The target is a bacterial DpnI domain-containing protein.

Target sequence: MNLHFNQNLAKNYKSPSQIIRVLSEDWVAKQSYCPNCDAEPLAEFTNNQPVADFYCANCNEQYELKSKQAKLSKIINDGAYDTMIERINSDNNPNFFFLTYSQEYSVNNFLVIPKHFFKPDMIVKRKPLSVTAKRAGWVGCNIDLRQVPESGKVFLV

Starting minibinder sequence: MSRFEELERRFESLYDELDGGEVDDDEFPVILKKLEKILEEFKKAFEQFEKKNDEEFYEKYERKSNRFSFKLAKFKYLYERRIKR

Backbone model:
């Protein structure tokens, strides 16, 4: 298993968030496997992301990828609260990959948390933007991993 | 049959019993504990094997160990729900 991202894929991207998304998703697609059935490679959803980042073509389990530079923390910053709640409550709710990486774009940790450990109360709203702001009504969230026992964190790297 | 193949077969058989959904509340923790012991034996046998001796063998069984851990975590969660009623 190669622990280094393919940085050449980021040449045409300038946004830091797009860069890490492209690099980390490529790494998972090429280096990882389905932790439920051991099939490889994981498939990527095309053109849209209504449900998850990856799926296993053999067993149909879905996987959402969250990446963070440096160390895995107990509280993970994430995007839209409503989207995350819908994801967790869907019939096809995903398992979650967490990937941490270094400043040199190498993988530090890679783990999966089974979907059954994700409950709505783990998704904590951040204070909403002002109603007068152009982004009023959009609510960010944090993912609170403190409720997940160590047995629910399966380290793949 | 190797020890790894024997342990894997025992794990799969007991796992299928839990996954079938026909196990009552009294049997569930007993079978879960047996699965935990099999996984511990699998990991101990695997840890005695040095990666540099055969990297392909090491990676094959590391992935199987991770898969067993992933699948077992589901039932540990379900057991906690049953006892919290």
């Amino acid at each position: 298993m190669n622990l280094h991202f393919n940085q050449n894929l980021a040449k045409n991207y300038k946004s830091p968030s797009q860069i890490i998304r492209v690099l980390s998703e490529d790494w998972v697609a090429k280096q990882s496997y389905c932790p439920n059935c051991d099939a490889e490679p994981l498939a990527e959803f095309t053109n849209n992301q209504p449900v998850a980042d990856f799926y296993c073509a053999n067993c149909n389990e879905q996987y959402e990828l969250k990446s963070k530079q440096a160390k895995l923390s107990k509280i993970i910053n994430d995007g839209a609260y409503d989207t995350m709640i819908e994801r967790i409550n869907s019939d096809n709710n995903p398992n979650f990959f967490f990937l941490t990486y270094s400043q040199e774009y190498s993988v530090n940790n890679f783990l999966v948390i089974p979907k059954h450990f994700f409950k709505p109360d783990m998704i904590v709203k951040r204070k909403p933007l002002s109603v007068t702001a152009k982004r009023a009504g959009w609510v960010g969230c944090n993912i609170d991993l403190r409720q997940v026992p160590e047995s629910g964190k399966v380290f793949l790297v | 049959m190797s020890r790894f193949e024997e342990l894997e077969r025992r794990f799969e058989s007991l796992y299928d019993e839990l996954d079938g959904g026909e196990v009552d509340d009294d049997e569930f923790p007993v079978i879960l504990k047996k699965l935990e012991k099999i996984l511990e034996e699998f990991k101990k046998a695997f840890e005695q094997f040095e990666k540099k001796n055969d990297e392909e063998f090491y990676e094959k069984y590391e992935r199987k160990s991770n898969r067993f851990s992933f699948k077992l975590a589901k039932f540990k969660y379900l057991y906690e729900r049953r006892i919290k009623r």

All structures and binding outcomes described here are computed predictions, and none has been measured.

## Candidate 1: Y77A

Y77A ranks higher than the starting design and becomes the running best. On the binder's third helix, Tyr77 lies against the target's His116 and Phe117 and hydrogen-bonds to the His116 backbone. Alanine keeps both nonpolar contacts, while binder Arg81 takes over the backbone bond. Binder Ala73 also gains contact with target Pro114, and Leu78 with His116, suggesting that the smaller side chain lets the helix settle closer.

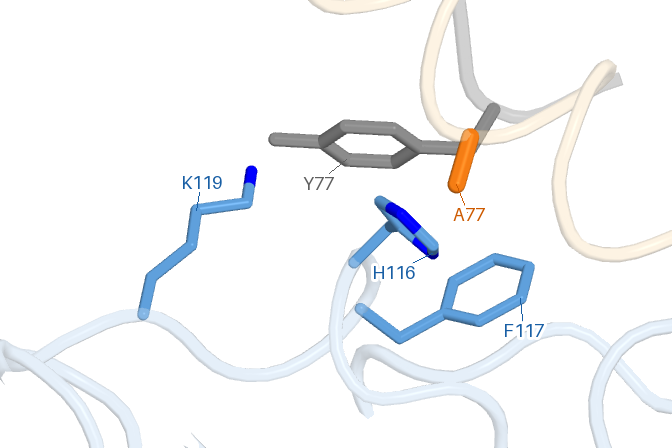
Y77A near target His116, Phe117 and Lys119, with the old side chain gray, the new one orange and target residues blue. Each close-up shows one of several predicted models, with close polar atoms joined by dashes; the text counts only contacts that most of the models share.

## Candidate 2: R67V+F70H+R81K

R67V+F70H+R81K ranks level with the running best and is not retained. Val67 exchanges arginine's contacts with target Asn36 and Cys37 for Tyr33 and Pro35. His70 preserves most of phenylalanine's contacts, trading target Asn95 for Val154, and Lys81 still bonds to the His116 backbone. A flat histidine ring may be an adequate substitute at 70, although new polar contacts from binder Lys64 and Lys74 could mask a cost.

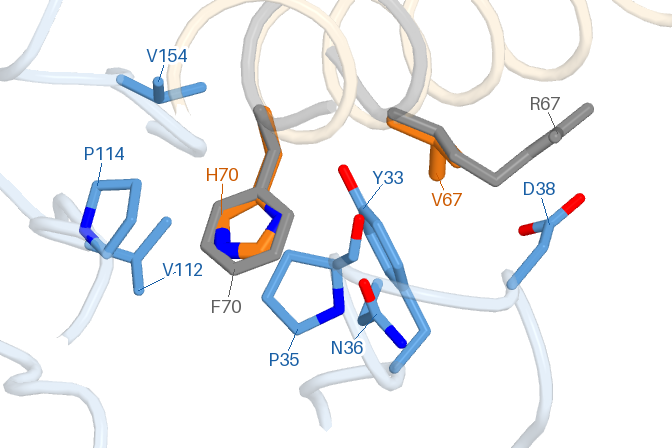
F70H and R67V among target Tyr33, Pro35, Asn36, Asp38, Val112, Pro114 and Val154.

## Candidate 3: F70S

F70S is strongly disfavored by the calculation and is discarded. Binder Phe70 rests on the target's Pro35, Asn36, Asn95, Val112 and Pro114; with serine, no reliable bound arrangement emerges. A small polar side chain presumably leaves this largely nonpolar patch unfilled, pointing to Phe70 as an anchor.

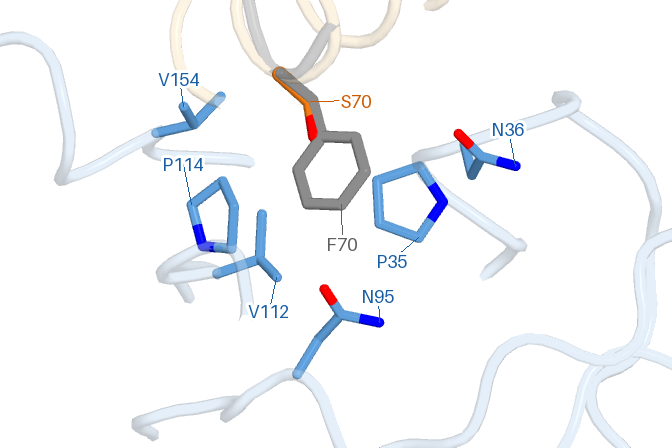
F70S beside target Pro35, Asn36, Asn95, Val112, Pro114 and Val154.

## Candidate 4: A77L+L78E+K84H

A77L+L78E+K84H leaves the ranking essentially unchanged, so the running best stands. Leu77 touches target His116 and Phe117 as alanine does, but binder residues 78 and 81 both lose hold of His116. Replacing Lys84, in the binder's terminal loop, removes a positive charge near target Lys119. That relief may offset the lost contacts.

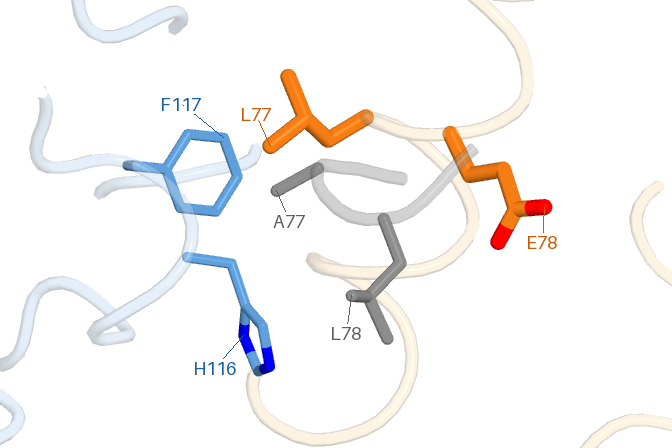
A77L and L78E beside target His116 and Phe117.

## Candidate 5: R63K+S69N+F70D

R63K+S69N+F70D ranks far lower and is dropped. In the running best, Arg63 pairs with target Asp38 and Glu40, Ser69 touches Val154, and Phe70 covers the patch around Pro35. The candidate cannot be placed on the target with confidence. Burying aspartate's charge in place of the ring is a plausible cause, given the serine result, but the other substitutions may contribute.

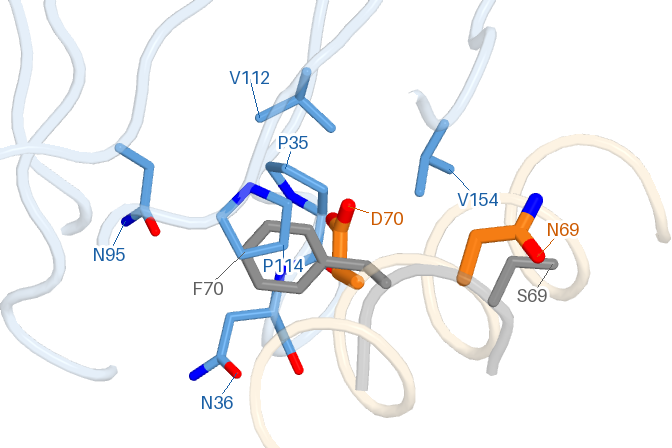
F70D and S69N, overlaid on the earlier design's pose, near target Pro35, Asn36, Val112, Pro114 and Val154.

## Candidate 6: S69A

With S69A, the ranking holds steady and the substitution is not adopted. Alanine meets the target's Val154 just as serine does. The hydroxyl therefore appears dispensable, as befits a contact with a nonpolar side chain.

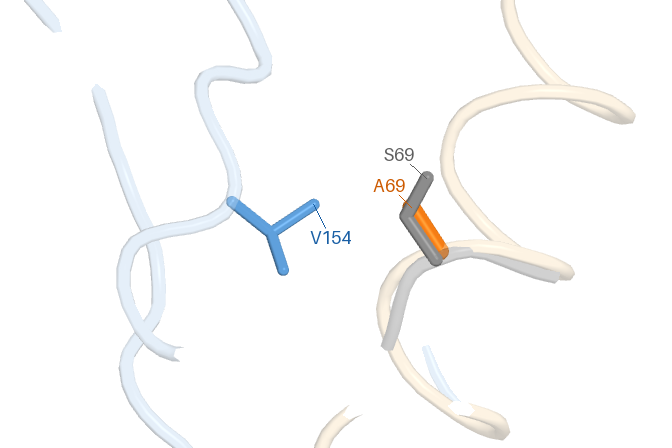
S69A next to target Val154.

## Candidate 7: R63K

The calculation neither favors nor disfavors R63K, and Arg63 stays. Lysine retains the contact with target Tyr33, the hydrogen bond to the Asp38 backbone and the salt bridge to Glu40. The salt bridge to Asp38 passes to binder Arg67. Either basic residue seems to suit this acidic loop, making R63K an unlikely cause of the fall in candidate 5.

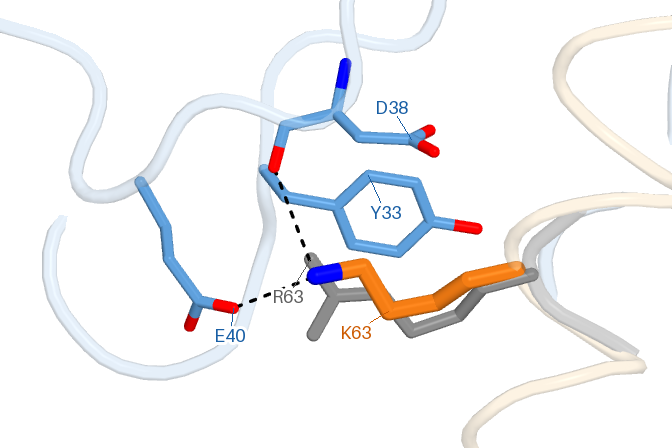
R63K with target Tyr33, Asp38 and Glu40.

## Candidate 8: E59R+L78I+K84S

E59R+L78I+K84S is expected to be a stronger binder and becomes the running best. Ile78 keeps leucine's contact with target His116, and neither residue at 59 engages the target persistently. Ser84 removes the like charge near target Lys119, while Arg59 makes the binder more positive toward the acidic loop. More compatible charges could explain the gain, but no substitution is isolated and the direct contacts reveal little.

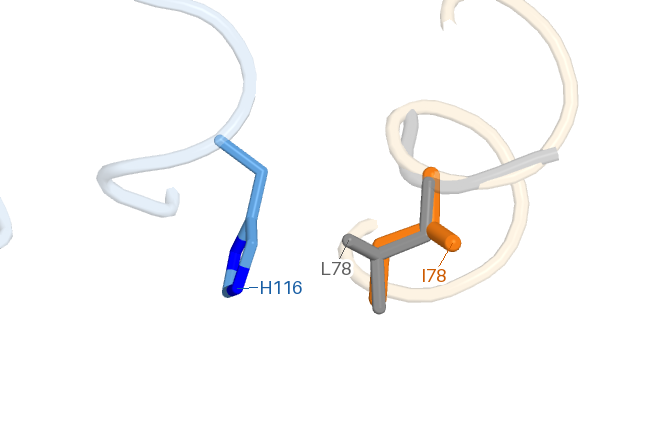
L78I beside target His116.

## Candidate 9: R63G+K71S+K74V

R63G+K71S+K74V ranks about the same as the running best, which is kept. Gly63 gives up the salt bridges to target Asp38 and Glu40, but binder Arg59 steps in to engage Glu40 and Tyr33. Ser71 loses a marginal contact with target Asn36, and Val74 adds Pro114 to the existing His116 contact. Binder Asn66 and Ser69 lose their links to Tyr33 and Val154, respectively. Arg63 seems replaceable here, perhaps because another arginine compensates.

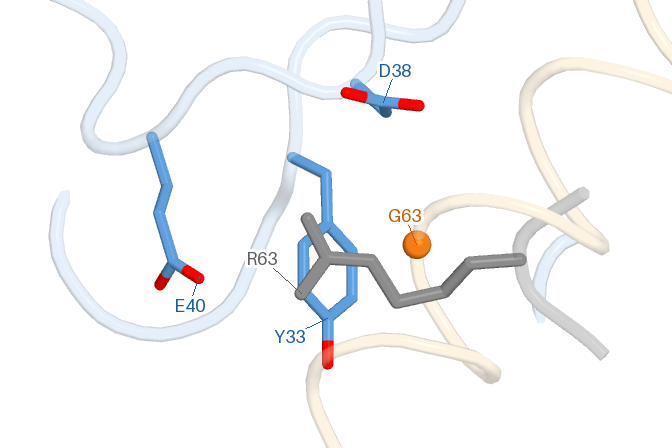
R63G near target Tyr33, Asp38 and Glu40.

## Candidate 10: K60L+A77Y+R81E

For K60L+A77Y+R81E, predicted binding is much weaker, and none of the substitutions is kept. Position 60 has no stable target contact in either form. Tyr77 reaches target Lys119 as well as His116 and Phe117, but binder Ala73 loses Pro114 and Ile78 loses His116, reversing gains seen in candidate 1. Glu81 swaps hydrogen bonds to the target's His116 and Phe118 backbone for a salt bridge with Lys119. Renewed crowding at 77 probably accounts for part of the drop.

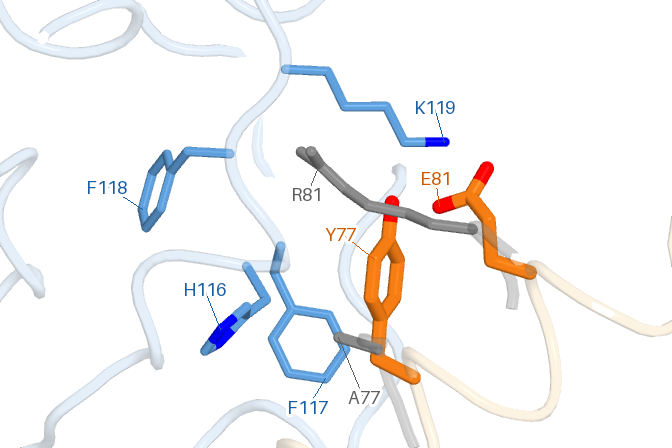
A77Y and R81E with target His116, Phe117, Phe118 and Lys119.

## Candidate 11: R63M+N66V+A77F

R63M+N66V+A77F ranks lower and is set aside. Met63 still touches target Tyr33 and Asp38 but forms no salt bridges, which binder Arg59 and Arg67 supply instead. Val66 adds contact with Pro35 but cannot make asparagine's hydrogen bond to Tyr33. With Phe77, as with tyrosine, the neighboring binder residues lose contacts to Pro114 and His116. Since candidate 9 tolerates similar polar losses at 63 and 66, the ring at 77 is a reasonable, though unproven, suspect.

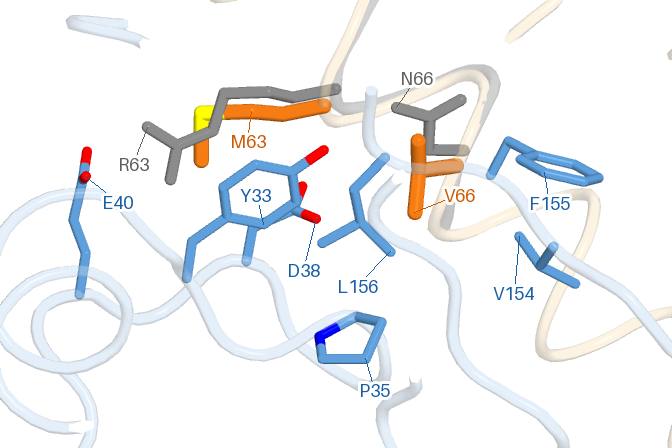
N66V and R63M near target Tyr33, Pro35, Asp38, Glu40 and Leu156.

## Candidate 12: E12M+R67K+K71N

The calculation favors E12M+R67K+K71N, making it the running best. Lys67 keeps the contacts with target Asn36 and Cys37 and adds a salt bridge to Asp38. Asn71 hydrogen-bonds to the Asn36 backbone, where lysine only grazes that residue. Binder Lys64 pairs with Asp38 as Arg63 lets go of it, and Lys74 gains a hydrogen bond to Asn36 and contact with Pro114. Position 12, on the first helix, has no lasting target contact before or after. The richer polar network plausibly explains the gain, though the substitutions cannot be credited separately.

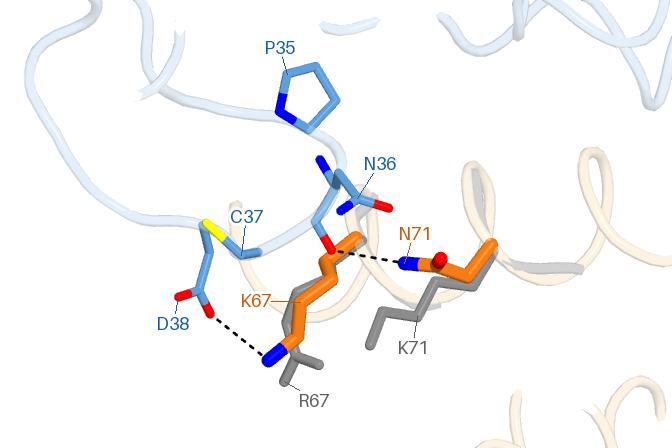
R67K and K71N along target Pro35, Asn36, Cys37 and Asp38.

## Candidate 13: R81D

R81D makes no appreciable difference to the ranking, and Arg81 is retained. Aspartate replaces the hydrogen bonds to the target's His116 and Phe118 backbone with a salt bridge to Lys119. The two interactions appear comparable, suggesting that the acid at 81 is not the main liability in candidate 10.

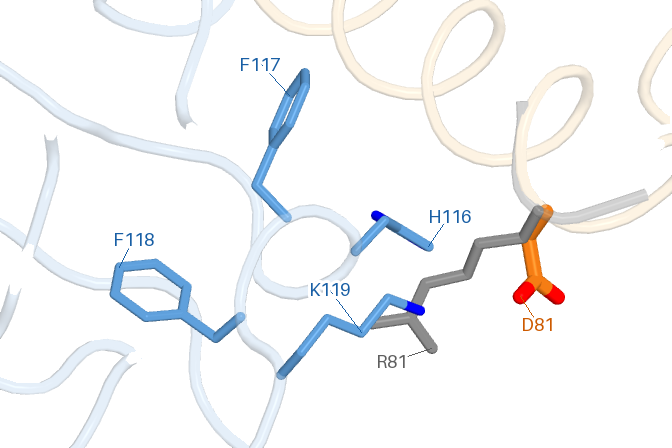
R81D beside target His116, Phe117, Phe118 and Lys119.

## Candidate 14: F70Q+A73S+A77F

F70Q+A73S+A77F ranks far below the running best and is not pursued. No dependable complex is predicted, so new contacts cannot be assigned. Glutamine removes the aromatic anchor, serine puts a hydroxyl where Ala73 meets target Phe117, and phenylalanine restores bulk beside His116. The change at 70 could suffice, judging from F70S, but all may contribute.

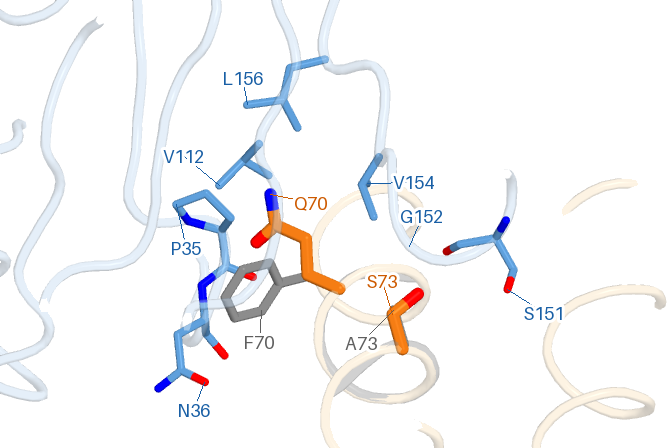
F70Q and A73S, superimposed on the earlier design's pose, near target Pro35, Asn36, Val112, Ser151 and Val154.

## Candidate 15: R59F+F70L+N71V

R59F+F70L+N71V is expected to be a much weaker binder, leaving the running best in place. Leu70 still contacts target Pro35, Asn36 and Pro114 and gains Val154, but no longer reaches Asn95 or Val112. Val71 loses the bond to the Asn36 backbone, and binder Lys64 loses its salt bridge to Asp38. Position 59 remains without a regular contact but forfeits its charge. Leucine may fill the anchor site less well than a flat ring, although the polar losses confound the comparison.

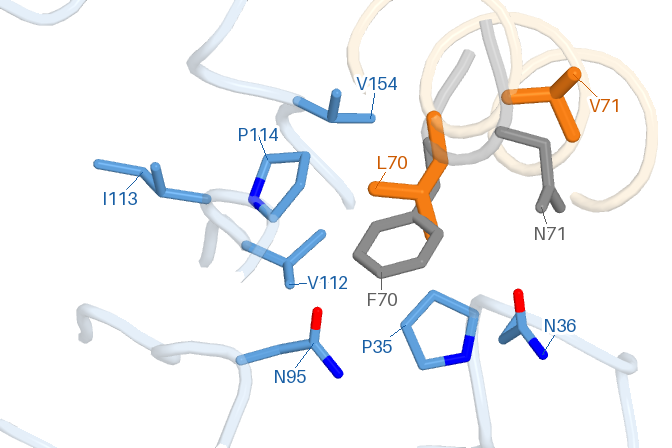
F70L and N71V among target Pro35, Asn36, Asn95, Val112, Pro114 and Val154.

## The final design and the target's preferences

Candidate 12 is the best design overall. It carries E12M+E59R+R67K+K71N+Y77A+L78I+K84S, ranks far higher than the start and has a confidently predicted interface.

Final sequence: MSRFEELERRFMSLYDELDGGEVDDDEFPVILKKLEKILEEFKKAFEQFEKKNDEEFYRKYERKSNKFSFNLAKFKAIYERRISR

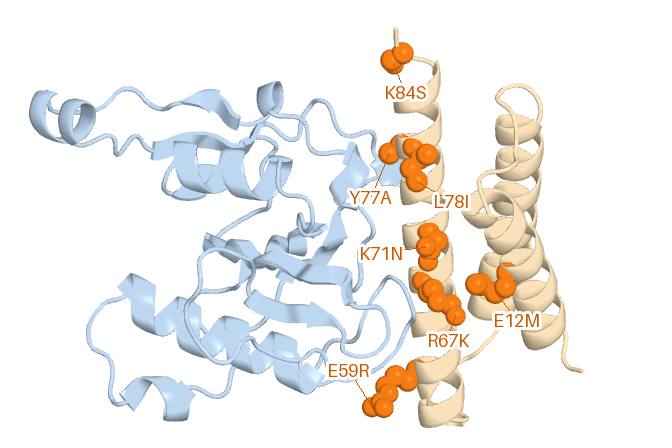
The final complex, with the target pale blue, the binder pale orange and side chains that differ from the start as orange spheres.

The predictions favor a binder helix anchored by a flat ring at 70, against the target's Pro35, Val112 and Pro114. Phenylalanine serves, and histidine is tolerated in one combination. Small residues suit binder positions 69, 73 and 77, facing target Val154, Phe117 and His116, with alanine preferred to tyrosine at 77 and a nonpolar residue at 78 adding contact with His116.

Around this core, the calculation favors basic residues at binder positions 63, 64 and 67, facing target Asp38 and Glu40, although neighbors appear able to cover for one another. Asn66 supplies a hydrogen bond to target Tyr33, and Asn71 and Lys74 bond to Asn36. Position 81 accepts either a donor to the target backbone or an acid paired with Lys119. The predictions argue most clearly against losing the ring at 70, then against an aromatic residue at 77, and only tentatively against a positive charge at 84.